# An antibody Fv against a TrmB-domain protein from Sulfolobaceae

## The starting design

The starting design is an antibody Fv modelled against a transcription regulator TrmB N-terminal domain-containing protein from Sulfolobaceae.

Target sequence: MNYEINEKSFLLKRFLIVAYALSEADVDAFLRIVNSAEGKDVDSISSDLGISKSRASLILKKLSDAGLIEKQKSPVNKGGRPKFMYSVNKQELRSKLSRKALEVCQDLQGIVSSI

Starting design: VH: QVQLVQSGAEVKKPGASVKVSCKAFGYTFTDYTIHWVRQAPGQGLEWVGWIMADNGVTRYAQKFQGRVTMTRDTSISTAYMELSRLRSDDTAVYYCARAKTRITWHGFAYWGQGTMVTVSS VL: DIQMTQSPSSVSASVGDRVTIACQASQSIITYLNWYQQRPGKAPQLLIYHASSLQSGVPSRFSGSGSGTDFTLTINSLQPEDFATYYCQQGYSTPGTFGGGTKLEIK

Folding the sequences together gives this model.
């Protein structure tokens, strides 16, 4: 079953914002990484979002710390510092988001019960 | 209330340079990126490049690399686009634009009035 | 660069008609698509962002749909002020490329 991206993307974005305390920029970066077969580096995220590399790096750290993306060392041709690629394992991501959705649903039900 | 006001029309000869200004009003200039888009007579929209207002970092479309320079002056909330070695096919209206949000491709909600640049011998 | 192909390049219609304009991306752009209206002699104006979200002040007769590579702008019940040129633009990656435009003319 493939989701219709325009409708399902709206719901997914709202869920991510609530469940993981993400900004719109955080979600935007995440969705680009999910849609990328090879992942994204900080330079690509900076360029695509039109933000500084330092802001992009903070977003990527936040997403990685939340377990939404994986950080992997990229091969390099030179003796310079290795670059990191950020990607997702889609099967692990689906499992993580499914568990999170259940947690948020249970938390919300508890909150609603206490009104 | 957000407004972008551009400099006036320019007539140039081939080989010359032109510098177009875009003054921003009604928002914190350094929070956003300014885009430049051009439109030749009877043609479509063509992205030229952007400049991040806070740090001056630029990106240019490949066809303009080496001929375009974008700068800004934060003290007067003004962005500039300079195009050098002008050719007749650079004749166009040049627009500055700002995105709806701080994420630069979230739709250009605000546009300058456009600056006609005519390159003729 | 992601290429954006608009169709048709021009369309003639009457006031009150329903018009559909298509935009196709050379690769998936998810829902990062913008639509603009440009009246003759004027700067473009944003109509729709994120494929289907209406910009503030845009009449509800305008709607957008689509995801991935195929997108549609629909104008229900054309008004005289809607005769203009319409552009799509991908907002997925730099450079944010425009479609070639669709000129909507009065019949």

Residues are numbered sequentially along each chain, without an antibody numbering scheme, and binder residues are marked VH or VL. All structures and outcomes are computed rather than measured, with each effect taken from a comparison of predicted interfaces.

VL lies against the target's helices. In CDR-L1, VL Ile30 rests on target Leu31 and Asn35, VL Thr31 meets target Asn6, and VL Tyr32 hydrogen-bonds to target Asp28. CDR-L3 forms hydrogen bonds with target Arg32, Asn35 and Ser47. VH covers target Leu49, Gly50 and Ile51, where a helix runs into a loop, using Met52 in CDR-H2 and Ile103 and Thr104 in CDR-H3.

Each variant is compared with the baseline, the best design up to that point.

## CDR-L1 and CDR-L3 on the target helices

VL I30V removes a methyl group from the isoleucine lying against target Leu31 and Asn35. Predicted binding is essentially unchanged, and the baseline stays. Valine keeps the contact with target Asn35 but no longer reaches Leu31. VL Ser67 also leaves target Ile5, and VL Tyr92 loses its hydrogen bond to target Asn35, so these contacts appear dispensable in this setting.

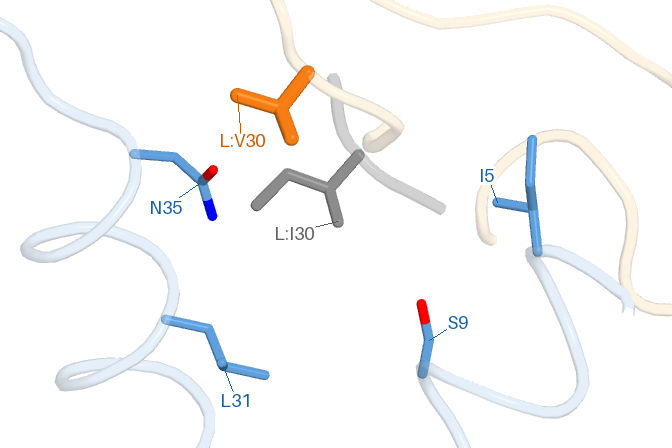
VL I30V with target Ile5, Ser9, Leu31 and Asn35, showing the old side chain in gray, the new one in orange and target residues in blue. In every panel, a dashed line is a polar contact in that particular model; the text goes by what most predictions agree on, which may be fewer bonds.

VL G91A adds a methyl group to a glycine whose backbone hydrogen-bonds to target Arg32. The edit is computed to be neutral and is not kept. The bond persists, as it needs no side chain, and a new one from VH Trp105 to the backbone of target Asp48 brings no evident benefit.

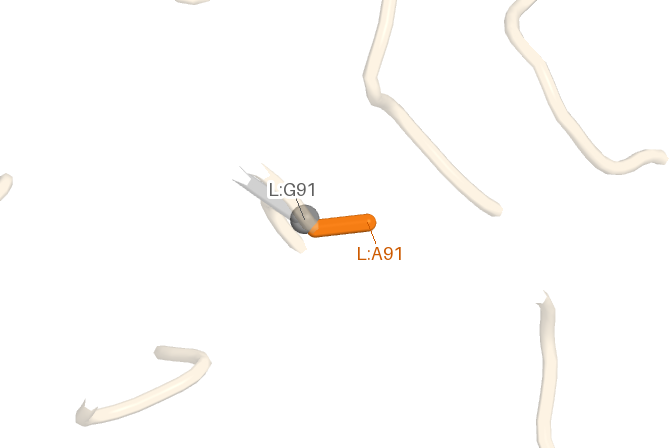
VL G91A, with no target residue near enough to be drawn.

VL T31Y puts a large aromatic residue in place of the threonine touching target Asn6. The variant is a far better predicted binder and becomes the baseline. Tyrosine lies against target Ser9, Phe10 and Leu31, while VL Ser67 loses contact with target Ile5. The ring probably covers a partly hydrophobic patch that threonine is too short to reach.

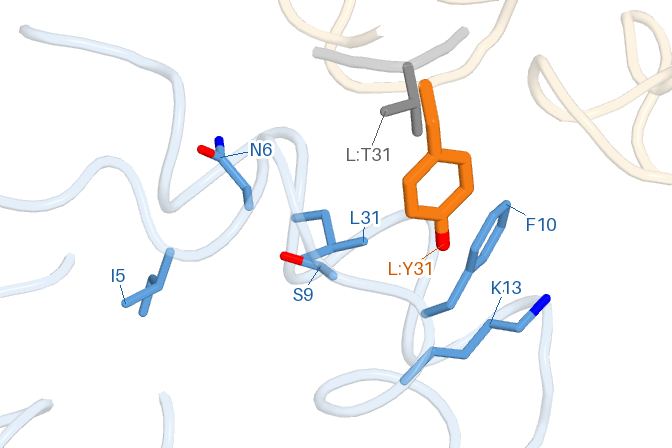
VL T31Y with target Ile5, Asn6, Ser9, Phe10, Lys13 and Leu31.

VL Y31S exchanges that ring on target Ser9, Phe10 and Leu31 for a small polar side chain. It is predicted to bind far worse, so tyrosine stays. Serine only grazes target Asn6 and Ser9. Serine, threonine and tyrosine all carry a hydroxyl, which suggests that the ring's reach and nonpolar surface make the difference.

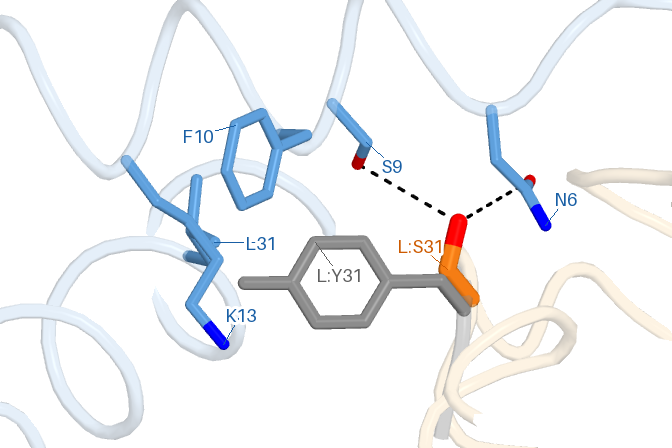
VL Y31S with target Asn6, Ser9, Phe10, Lys13 and Leu31.

VL Y32D replaces a tyrosine that hydrogen-bonds to target Asp28 and lies against both Asp28 and Arg32. The edit is computed to be strongly unfavorable and is dropped. Aspartate forms a salt bridge with target Arg32 but gives up the tyrosine's contacts. The ion pair apparently cannot repay that loss, and a carboxylate near target Asp28 may add repulsion.

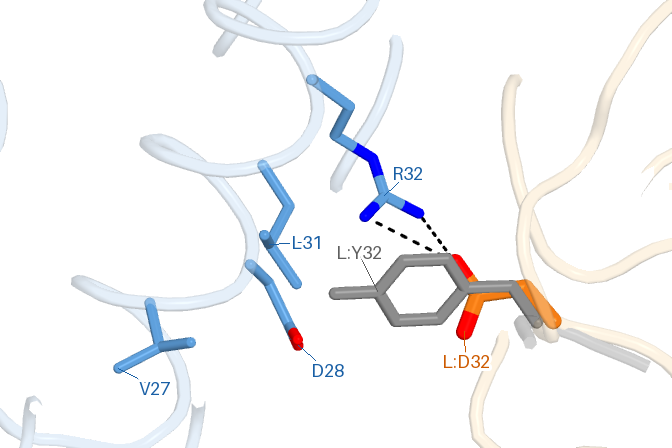
VL Y32D with target Val27, Asp28, Leu31 and Arg32.

## CDR-H2 on the target loop

VH M52Y substitutes tyrosine for the methionine stretched along target Gly50, Ile51 and Ser52. This variant is a much poorer predicted binder, and methionine is retained. The complex cannot be modelled reliably, so the new contacts are unknown. One possibility is that a flexible methionine follows the loop closely where a rigid, bulky ring cannot fit.

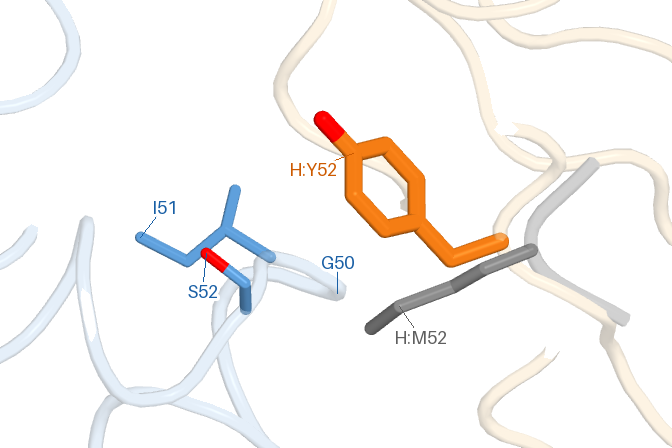
VH M52Y with target Gly50, Ile51 and Ser52.

## Around target Asp28

VL Y32N places a neutral amide where tyrosine contacts target Asp28 and Arg32. It is expected to hurt binding greatly and is set aside. No dependable binding geometry emerges for this variant. Since asparagine and aspartate both fare badly, charge alone is an unlikely explanation, and the missing tyrosine ring is the more plausible shared cause.

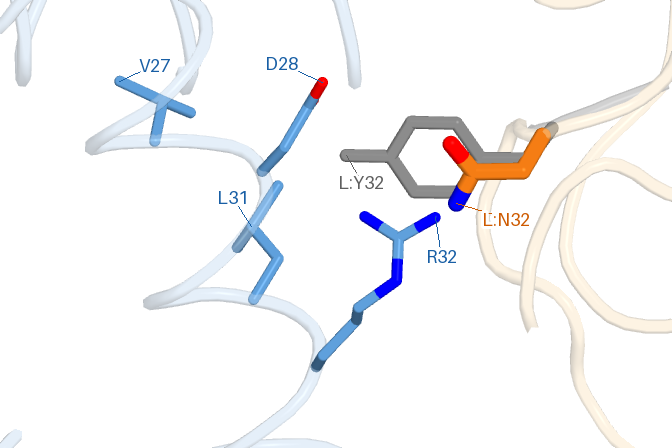
VL Y32N with target Val27, Asp28, Leu31 and Arg32.

VH H106D changes a histidine that hydrogen-bonds to target Asp28 in the starting design but has no consistent target contact in the current baseline. The edit is computed to be favorable and is carried forward. Aspartate sits near target Asp28, a pairing of like charges that would ordinarily repel, so its own contacts do not explain the gain. A new hydrogen bond from VL Ser28 to target Asn35 may reflect a small shift in how the Fv sits.

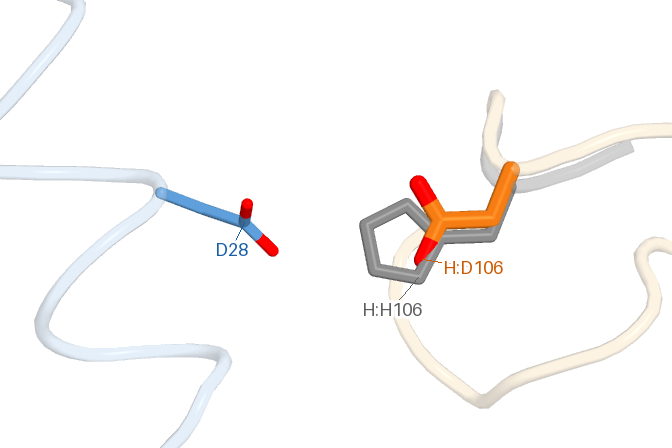
VH H106D with target Asp28.

## The CDR3 loops

VH R102K swaps one basic residue for another where arginine lies close to the positive charge of target Arg55. The variant is predicted to bind about as well as the baseline, which is kept. Lysine makes only glancing contact with target Leu49, Gly50, Ile51 and Arg55. Because the charge is preserved, the result mainly suggests that arginine's particular shape matters little.

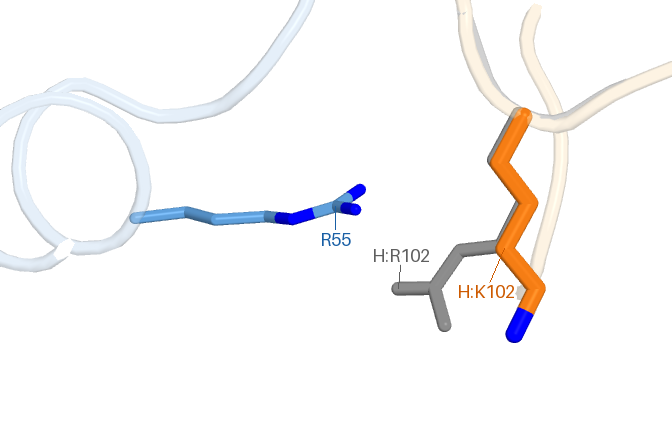
VH R102K with target Arg55.

VL Y92D removes a tyrosine that rests against target Arg32 and Asn35, hydrogen-bonding to Asn35 and, through its backbone, to Arg32. The computed effect is negligible, and the edit is not adopted. Aspartate retains only the backbone bond, while VH Thr33 gains contact with target Gly50 and VH Arg59 hydrogen-bonds to target Ser47. Either these gains offset the loss, or the backbone supplies most of this position's value.

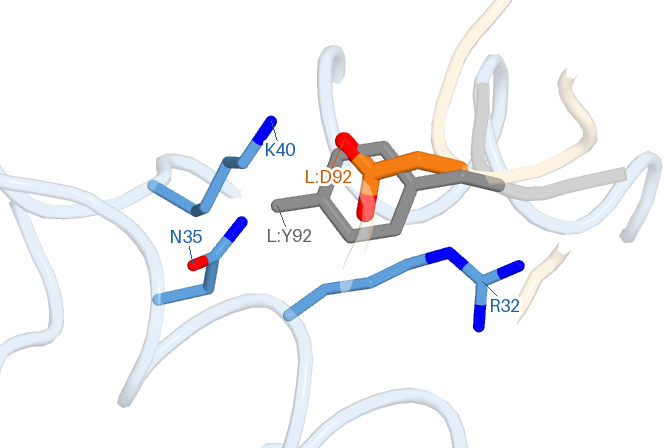
VL Y92D with target Arg32, Asn35 and Lys40.

VH T104P introduces proline where threonine sits on target Leu49 and Gly50 and shares a backbone-to-backbone hydrogen bond with Leu49. The variant is predicted to bind much worse, so threonine remains. Proline touches the same residues, but the backbone bond is gone, probably because proline lacks an amide hydrogen and restricts the loop's shape.

The changes spread further. VL Tyr31 leaves target Phe10, VL Ser28 loses a backbone bond to target Asn35, and VH Asp106 is no longer close to target Asp28. New contacts from VH Trp105 to target Asp48, and from VL Tyr92 to the backbone of target Leu31 and Arg32, evidently do not compensate.

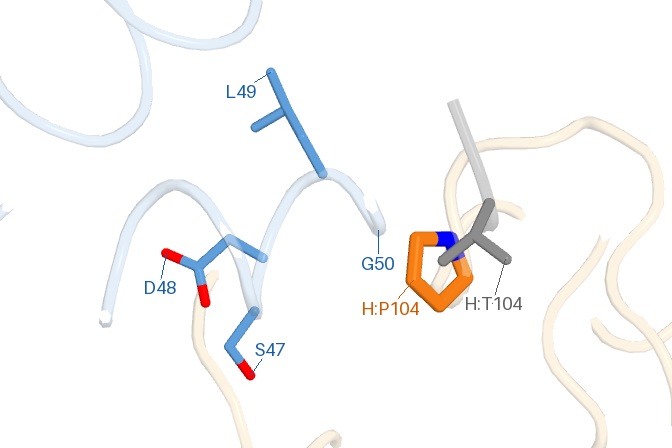
VH T104P with target Ser47, Asp48, Leu49 and Gly50.

## CDR-L1 beside target Leu31

VL I30N puts a polar residue of similar size in place of the isoleucine on target Leu31 and Asn35. It is a poorer predicted binder and is not kept. Asparagine contacts only target Asn35. VL Tyr31 and VL His50 both lose target Phe10, and VL Tyr32 loses a hydrogen bond to target Arg32. Meanwhile VH Ile103, VH Trp105 and VL Tyr92 gain contacts with target Asp28, Asp48 and the Arg32 backbone, respectively.

Valine also gives up target Leu31, without penalty, so the likelier cause is that a polar group unsettles the neighboring aromatic contacts. The comparison is imperfect, because the valine variant lacks VL Tyr31.

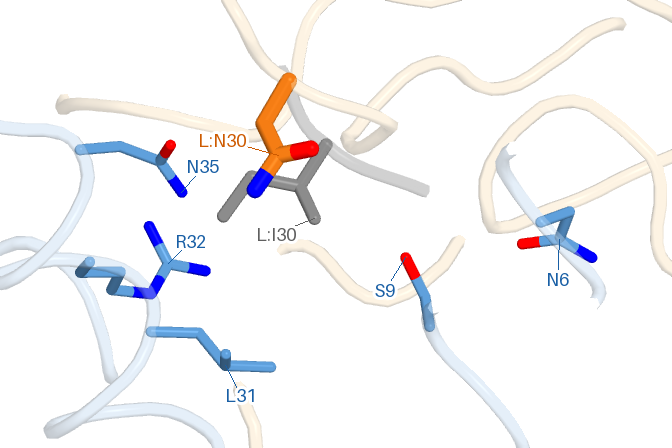
VL I30N with target Asn6, Ser9, Leu31, Arg32 and Asn35.

## CDR-H3 near target Asp48 and Arg55

VH W105F shrinks an aromatic residue that only brushes target Ser47 and Asp48. The edit is expected to help binding and joins the baseline. Phenylalanine itself makes just faint contact with target Asp48, but VH Thr33 now meets target Gly50 and VH Arg59 hydrogen-bonds to target Ser47. The smaller ring may let VH settle closer. The same contacts appear with VL Y92D without a net gain, however, so they may not be the whole explanation.

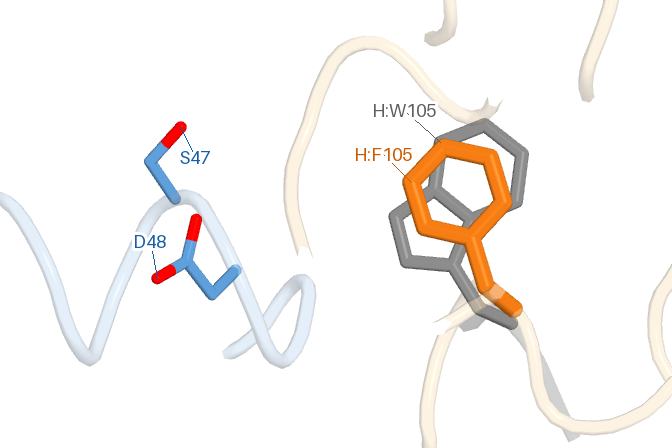
VH W105F with target Ser47 and Asp48.

VH R102Q removes the positive charge next to target Arg55. Predicted binding stays about level, and arginine is retained. Glutamine lightly touches target Leu49, Gly50, Ile51 and Arg55, and VH Thr33 loses target Gly50. With arginine, lysine and glutamine faring alike, the apparent repulsion probably costs little.

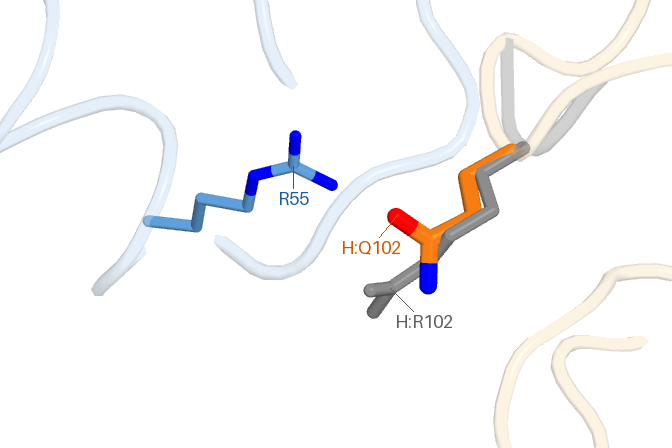
VH R102Q with target Arg55.

## The final design and its interface

The best design overall combines VL T31Y with VH H106D/W105F. It is predicted to bind far better than the starting design, and its interface is modelled with confidence.

Final design: VH: QVQLVQSGAEVKKPGASVKVSCKAFGYTFTDYTIHWVRQAPGQGLEWVGWIMADNGVTRYAQKFQGRVTMTRDTSISTAYMELSRLRSDDTAVYYCARAKTRITFDGFAYWGQGTMVTVSS VL: DIQMTQSPSSVSASVGDRVTIACQASQSIIYYLNWYQQRPGKAPQLLIYHASSLQSGVPSRFSGSGSGTDFTLTINSLQPEDFATYYCQQGYSTPGTFGGGTKLEIK

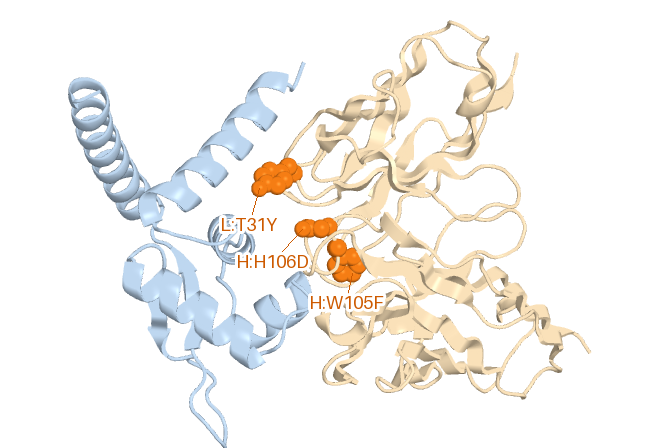
The whole final complex, with the target in pale blue, the binder in pale orange and the side chains changed by VL T31Y and VH H106D/W105F as orange spheres.

On the target's helices, the predictions favor adjacent aromatic residues in CDR-L1: VL Tyr31 over target Ser9, Phe10 and Leu31, and VL Tyr32 against target Asp28 and Arg32, with an aliphatic residue beside them at VL position 30. Along target Leu49 to Ser52, they favor a flexible methionine at VH position 52 and a residue at VH position 104 that preserves the backbone hydrogen bond. Phenylalanine at VH position 105 and aspartate at VH position 106 are also preferred, although their direct contacts do not show why. VL positions 91 and 92 and VH position 102 tolerate the substitutions tried.

The predictions disfavor small polar residues at VL positions 30 to 32, tyrosine at VH position 52 and proline at VH position 104. For this target, aromatic coverage and backbone pairing are better guides to predicted binding than simple matching of charges.